# Reshaping a nanobody against a bacterial Fido domain protein

The target is a bacterial Fido domain-containing protein, though the sequence here may be just one domain of it.

Target sequence: MMRYLTVEEVILIHEYVLQLYGGVPGIRSIALLESAVHRPVTSFGGSDLYLSVFDKSASLIHAIIKNHPFVDGNKRTAIVSGIVFLRMNKYKLVVSEKRLIKLALDIADSEISLDDLSEFLKSYSVFK

The site lies toward its C-terminal end: Arg99, Glu119, Lys122, Ser123 and Tyr124 in helices, Val126 and Phe127 in a strand, and Val94 and Lys128 in loops. The binder is a 112-residue nanobody, numbered sequentially along its chain.

Starting design: EVQLVESGGGLVQAGGSLRLSCVASGITFNRNGSAWYRQPPGNERDWVATIVYDEPEYADSVKGRFTVSRDNAKNTLYLQMNSLEPEDTATYYCWDTKNEIWGQGTLVTVSS

A model of the two together, with the target as the first chain:
Amino acid sequence: MMRYLTVEEVILIHEYVLQLYGGVPGIRSIALLESAVHRPVTSFGGSDLYLSVFDKSASLIHAIIKNHPFVDGNKRTAIVSGIVFLRMNKYKLVVSEKRLIKLALDIADSEISLDDLSEFLKSYSVFK
Amino acid sequence: EVQLVESGGGLVQAGGSLRLSCVASGITFNRNGSAWYRQPPGNERDWVATIVYDEPEYADSVKGRFTVSRDNAKNTLYLQMNSLEPEDTATYYCWDTKNEIWGQGTLVTVSS
Repeated sequence: MMRYLTVEEVILIHEYVLQLYGGVPGIRSIALLESAVHRPVTSFGGSDLYLSVFDKSASLIHAIIKNHPFVDGNKRTAIVSGIVFLRMNKYKLVVSEKRLIKLALDIADSEISLDDLSEFLKSYSVFK
Repeated sequence: EVQLVESGGGLVQAGGSLRLSCVASGITFNRNGSAWYRQPPGNERDWVATIVYDEPEYADSVKGRFTVSRDNAKNTLYLQMNSLEPEDTATYYCWDTKNEIWGQGTLVTVSS
């Protein structure tokens, strides 16, 4: 059964990110945060829009970065949220921090599509 | 038809080396993640190494001792295993992420 992050859990992840990397605390828009966190369960015609664990993780990461719901730390919060989501669903993401930072920048700059992001996550995930 | 065939396993003494091969047919290793897993006797299958776009990643237990690589001309994935320990004893499996298929495995036994 698929496990999903709650808004409260993403807020905790954001606090953790700020403790590690610094930045200005605060939520710019709770509505945009809720929209981003609930993106993985979006449905169309009674069927989920994002089917695989990797599609769902990609949708979560992309939505947090693009919606920009926090004052600061959106990219790192997105990446860590995606990692936690995969781990909750039996996948470990095995990729360097340097590569993850570049990934987040590429998402923010629209250099990578959702499909490409999902494929990246799938390629670097190991099953446990 | 997509097939992955592992070879190169065998009996080796601790401290020794082996090179495993995984030959693919029906797919090309040059784009998607390819991986090695191992299943020690009586245990679950564990991740060993992955290579994507020539970027390798390793499990902590094998880092510095094992090297994953790919030969595009031969459509072959390799695992060079050095400084082998008895704990490396396992059946080693090749995995293709895109097609979600396993090879049949090749047994590696490391004696002390």

All structures and effects here are computed rather than measured, and may not reflect real binding. Each mutant is built on the current lead, initially this starting design, and compared with it.

## Asparagine in place of Tyr53

Asparagine in place of Tyr53, in CDR2, is predicted to reduce affinity. The tyrosine has no steady contact with the target, yet the mutant cannot be placed confidently, so the contacts offer no explanation.

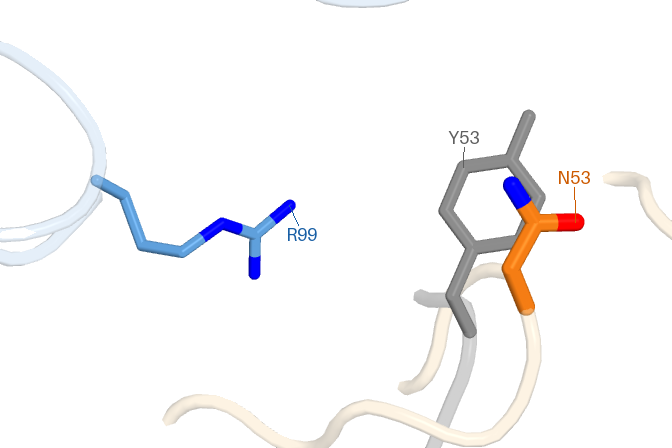
Asparagine in place of Tyr53 near target Arg99, with the old side chain gray, the new one orange and target residues blue. Only one of the repeated predictions is pictured each time, with dashes for its possible hydrogen bonds; a bond that most other predictions lack is treated as absent in the text.

## Aspartate in place of Lys98

Aspartate in place of Lys98, in CDR3, probably makes a worse binder, by prediction. The lysine only grazes the target's Lys122. An acid would seem a better neighbor, but no reliable pose emerges to show what it does.

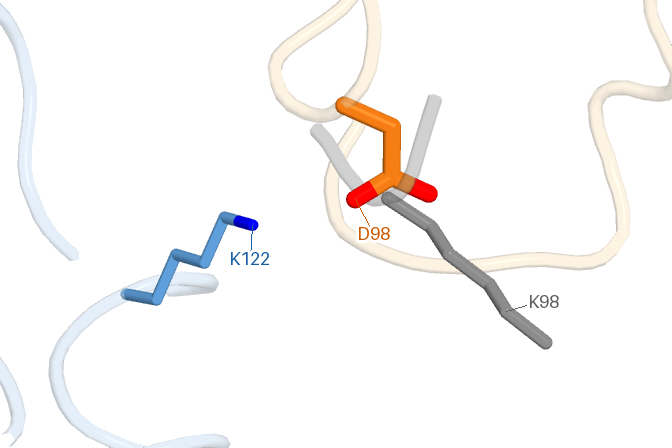
Aspartate in place of Lys98, with target Lys122.

## Aspartate in place of Gly33

With aspartate in place of Gly33, in CDR1, modelled binding appears greatly diminished. The glycine just brushes the target's Ser123, and the mutant's placement is uncertain. There may be no room for a side chain, or the loop may need glycine's flexibility.

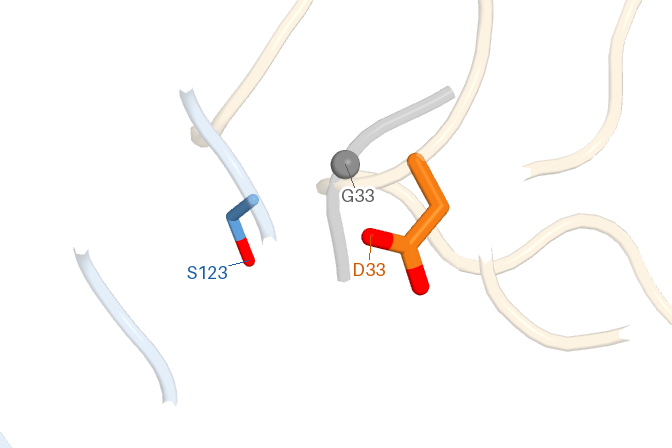
Aspartate in place of Gly33, with target Ser123.

## Leucine in place of Gly33, alanine in place of Val52

The computed effect of leucine in place of Gly33 with alanine in place of Val52 is strongly detrimental. In the current lead, CDR2's Val52 rests against the target's Ser123 and Tyr124, its backbone hydrogen bonding to the latter. The mutant has no dependable pose. Crowding at 33 would fit the aspartate result, but trimming the valine could also contribute.

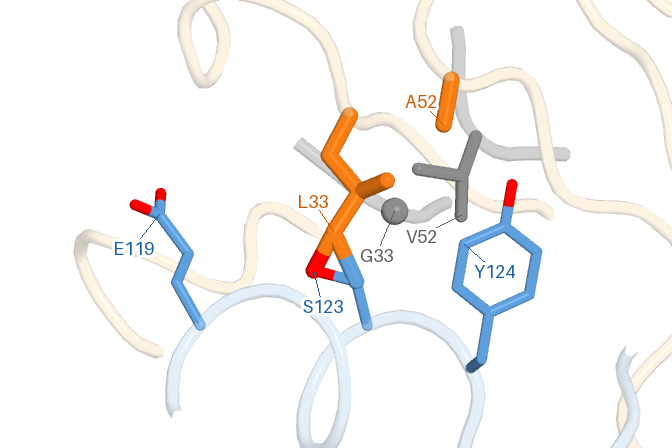
Leucine in place of Gly33 and alanine in place of Val52, with target Glu119, Ser123 and Tyr124.

## Phenylalanine in place of Glu57, aspartate in place of Lys98

Phenylalanine in place of Glu57, in CDR2, together with aspartate in place of Lys98, tightens the predicted hold. The glutamate lies against the target's Val94 and Val95 and hydrogen bonds to its Ser96 backbone. The ring instead meets Val94 and Tyr124, a greasy patch that plausibly suits it better.

Asp98 takes over the salt bridge to target Lys122 from the binder's Glu100. The binder's Tyr37 also gains packing against target Phe127, and its Glu55 a hydrogen bond to target Tyr124. Since Asp98 alone did worse, I suspect the ring, though it is never introduced alone. Both mutations enter the current lead.

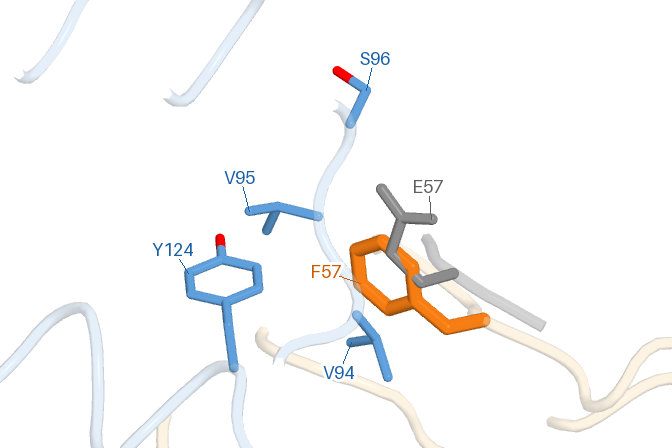
Phenylalanine in place of Glu57, with target Val94, Val95, Ser96 and Tyr124.

## Glutamine in place of Ser34

Glutamine in place of Ser34, in CDR1, is predicted to be roughly neutral for affinity. Neither residue steadily touches the target, although the binder's Glu55 loses its hydrogen bond to target Tyr124. The serine stays.

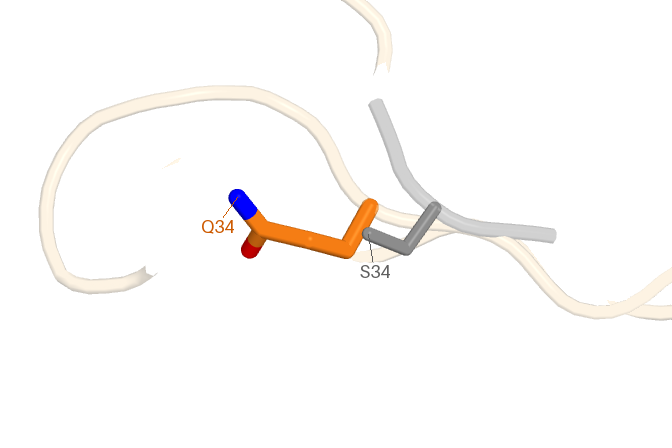
Glutamine in place of Ser34, with no target residue close enough to draw.

## Tyrosine in place of Thr50, alanine in place of Val52

Tyrosine in place of Thr50 with alanine in place of Val52, both in CDR2, is expected to give a worse binder. The threonine touches only the target's Val126, whereas the tyrosine spreads over Val94 and Ser123 through Val126, hydrogen bonding to the Ser123 and Ser125 backbone. Ala52 keeps target Tyr124 but loses Ser123, and the binder's Tyr53 now engages both. The richer contacts do not account for the decline, and neither mutation is isolated.

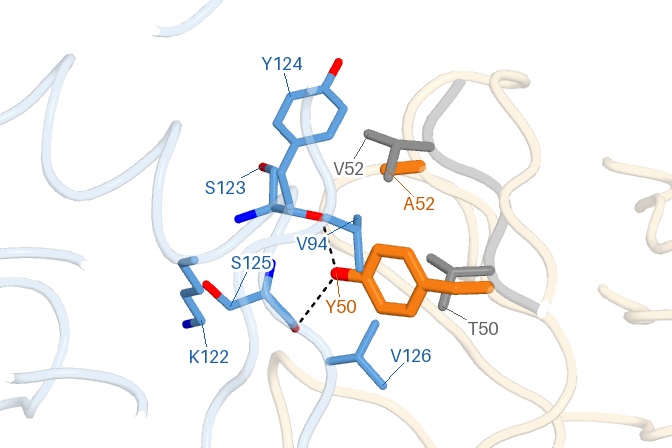
Tyrosine in place of Thr50 and alanine in place of Val52, with target Val94 and Lys122 through Val126.

## Tyrosine in place of Trp95

With tyrosine in place of Trp95, in CDR3, modelled binding appears enhanced. The tryptophan makes no lasting contact, while the smaller ring settles against the target's Phe127. That aromatic pairing seems to outweigh the binder's Asp98 approaching the like-charged target Glu119, and its Glu55 losing the bond to target Tyr124. Tyr95 is carried forward.

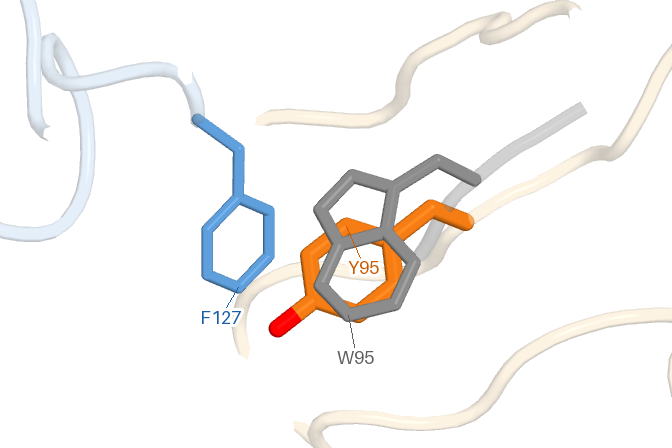
Tyrosine in place of Trp95, with target Phe127.

## Arginine in place of Tyr95

The predicted effect of arginine in place of Tyr95 is detrimental. Arginine still lies against the target's Phe127, the binder's Thr50 and Phe57 pick up target Val126 and Val95 respectively, and the like-charge pairing disappears. None of that explains a loss; perhaps a flexible, charged chain partners Phe127 less well than a compact ring.

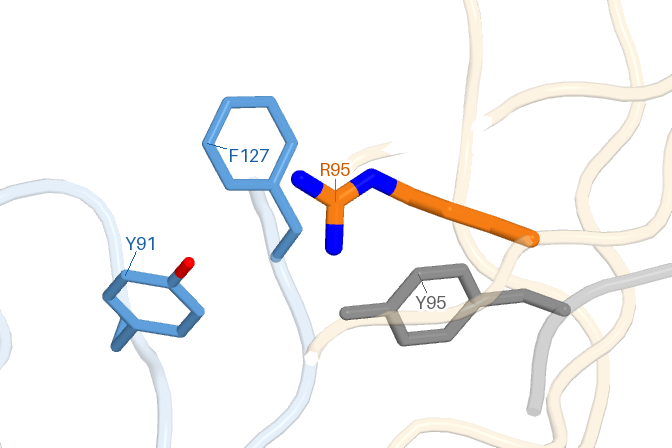
Arginine in place of Tyr95, with target Tyr91 and Phe127.

## Arginine in place of Phe57, serine in place of Glu100

Arginine in place of Phe57 with serine in place of Glu100, in CDR3, greatly loosens the computed hold. In the current lead, Phe57 covers the target's Val94 and Tyr124, and Glu100 is again salt-bridged to target Lys122. Removing both side chains leaves no trustworthy pose, and their shares of the loss cannot be separated.

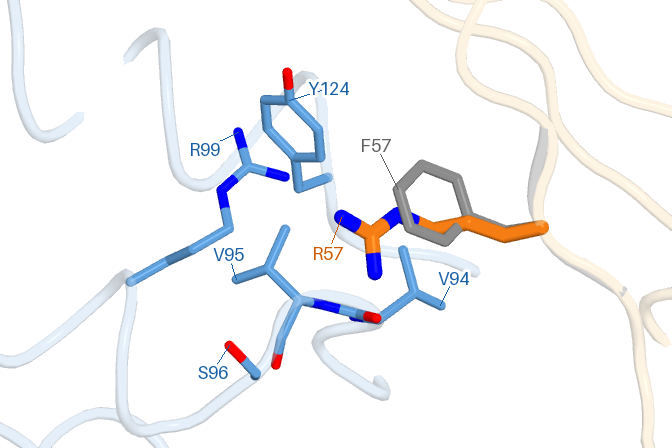
Arginine in place of Phe57, laid onto the earlier design's pose, with target Val94, Val95, Ser96, Arg99 and Tyr124.

## Asparagine in place of Phe57

Asparagine in place of Phe57 is predicted to reduce affinity sharply. This single mutation is enough to leave the pose uncertain. A short, polar amide presumably cannot cover the target's Val94 and Tyr124 as the ring does, which fits the poorer designs with glutamate or arginine here.

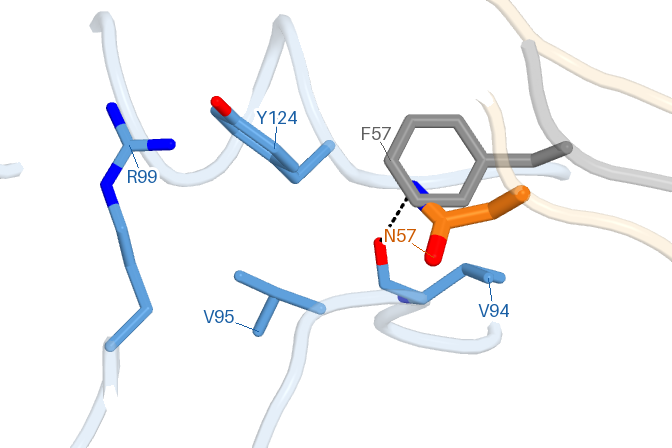
Asparagine in place of Phe57, with target Val94, Val95, Arg99 and Tyr124.

## Lysine in place of Asn32

Lysine in place of Asn32, in CDR1, probably makes a better binder, as modelled. The asparagine hydrogen bonds to the target's Ser123. Lysine holds that residue through its backbone, while its long side chain lies along target Glu119 and forms a salt bridge, the likely source of the gain. The binder's Phe57 also reaches target Val95. Lys32 joins the current lead.

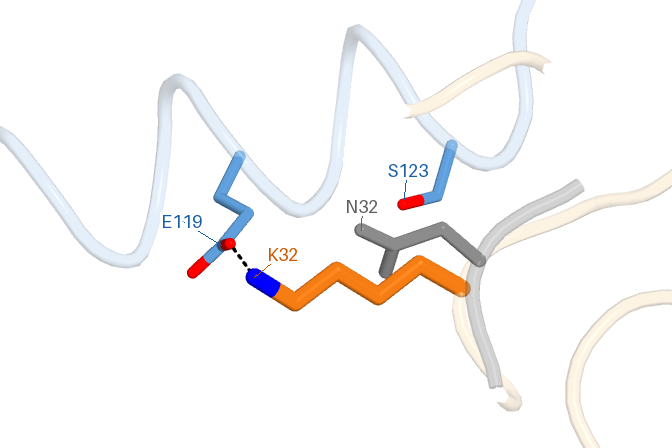
Lysine in place of Asn32, with target Glu119 and Ser123.

## Aspartate in place of Glu55, tryptophan in place of Tyr95

With aspartate in place of Glu55, in CDR2, and tryptophan in place of Tyr95, predicted binding appears much diminished. Glu55 forms a salt bridge with the target's Arg99; aspartate, one methylene shorter, only skims Arg99 and Tyr124. Tryptophan gives up target Phe127, and the binder's Phe57 and Glu100 lose packing against target Val95 and Lys122 respectively. Tryptophan was already the poorer choice, so the shortened acid cannot take all the blame.

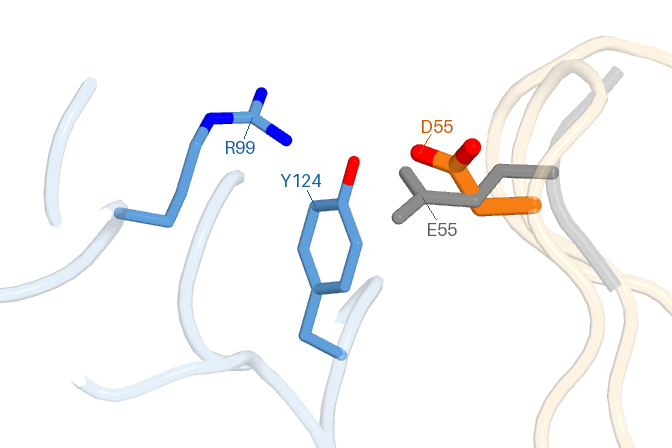
Aspartate in place of Glu55, with target Arg99 and Tyr124.

## Phenylalanine in place of Glu100

The modelled effect of phenylalanine in place of Glu100 is strongly detrimental. The ring lies against the target's Phe54 and Lys122 but cannot replace the glutamate's salt bridge. The binder's Asp98 pairs with Lys122 instead, apparently without compensating. Its Lys32 also loses the backbone bond to target Ser123, and its Phe57 leaves target Val95.

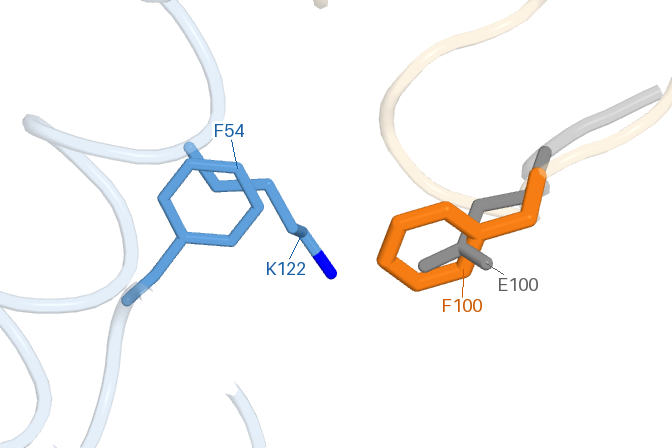
Phenylalanine in place of Glu100, with target Phe54 and Lys122.

## Glutamine in place of Ser34, asparagine in place of Tyr53

Glutamine in place of Ser34 with asparagine in place of Tyr53 tightens the expected hold. Position 34 still has no steady target contact, and both residues at 53 merely graze the target's Tyr124, so the contacts leave this unexplained. Separately, in earlier designs, these mutations were neutral and harmful respectively, suggesting that context matters. Both are kept.

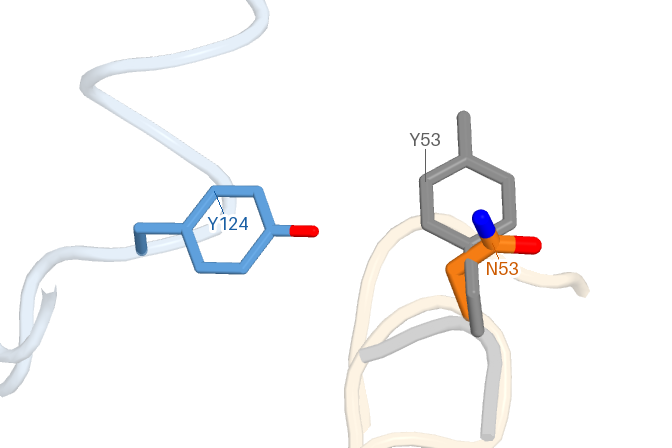
Asparagine in place of Tyr53, with target Tyr124.

## Leucine in place of Asn53, glutamine in place of Glu100

Leucine in place of Asn53 with glutamine in place of Glu100 is predicted to reduce affinity greatly. Leucine, like asparagine, hardly touches the target's Tyr124. Glutamine has glutamate's length without its charge, and the salt bridge and packing at target Lys122 fade to a glancing touch. I suspect the lost charge, consistent with the serine and phenylalanine mutants, though the leucine may contribute.

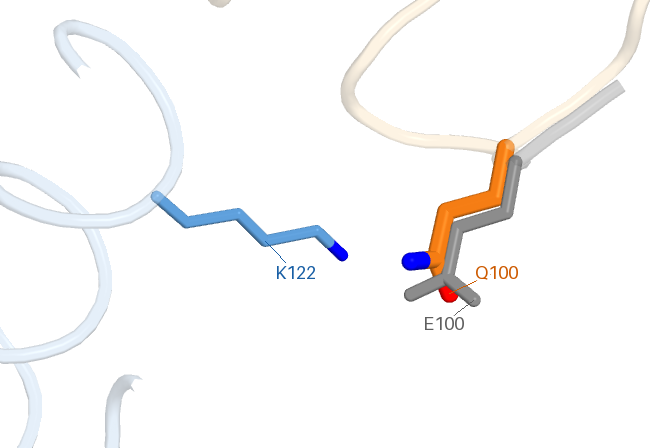
Glutamine in place of Glu100, with target Lys122.

## What the target asks of a binder

The best design carries Lys32, Gln34, Asn53, Phe57, Tyr95 and Asp98. It has a confidently modelled interface and is predicted to bind far better than the start.

Final design: EVQLVESGGGLVQAGGSLRLSCVASGITFNRKGQAWYRQPPGNERDWVATIVNDEPFYADSVKGRFTVSRDNAKNTLYLQMNSLEPEDTATYYCYDTDNEIWGQGTLVTVSS

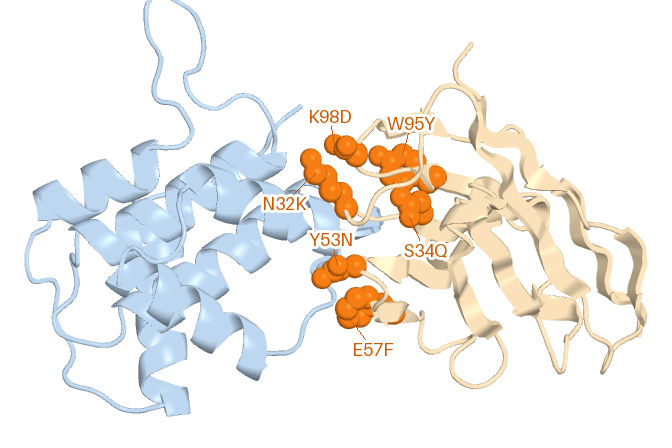
The final complex, with the target pale blue, the binder pale orange and side chains that differ from the start as orange spheres.

The predictions favor nonpolar cover for the target's hydrophobic residues, above all an aromatic ring at binder position 57 against Val94 and Tyr124. In the framework, Trp47 meets target Val94 and Val126, and Tyr37 packs against target Phe127 and hydrogen bonds to its backbone; neither is varied. Binder Val52 rests on target Ser123 and Tyr124, and Thr97 on target Lys122. Tyrosine is preferred at 95, although its contact with Phe127 is not among the final model's main ones.

The target's charges appear to want long, oppositely charged partners: Lys32 for its Glu119, Glu100 for its Lys122 and, less clearly isolated, Glu55 for its Arg99.

The predictions argue against adding a side chain at the binder's Gly33, putting a polar residue at 57, using tryptophan or arginine at 95, or removing the charge at 100. Extra contacts alone, as with Tyr50 alongside Ala52, do not guarantee better predicted binding.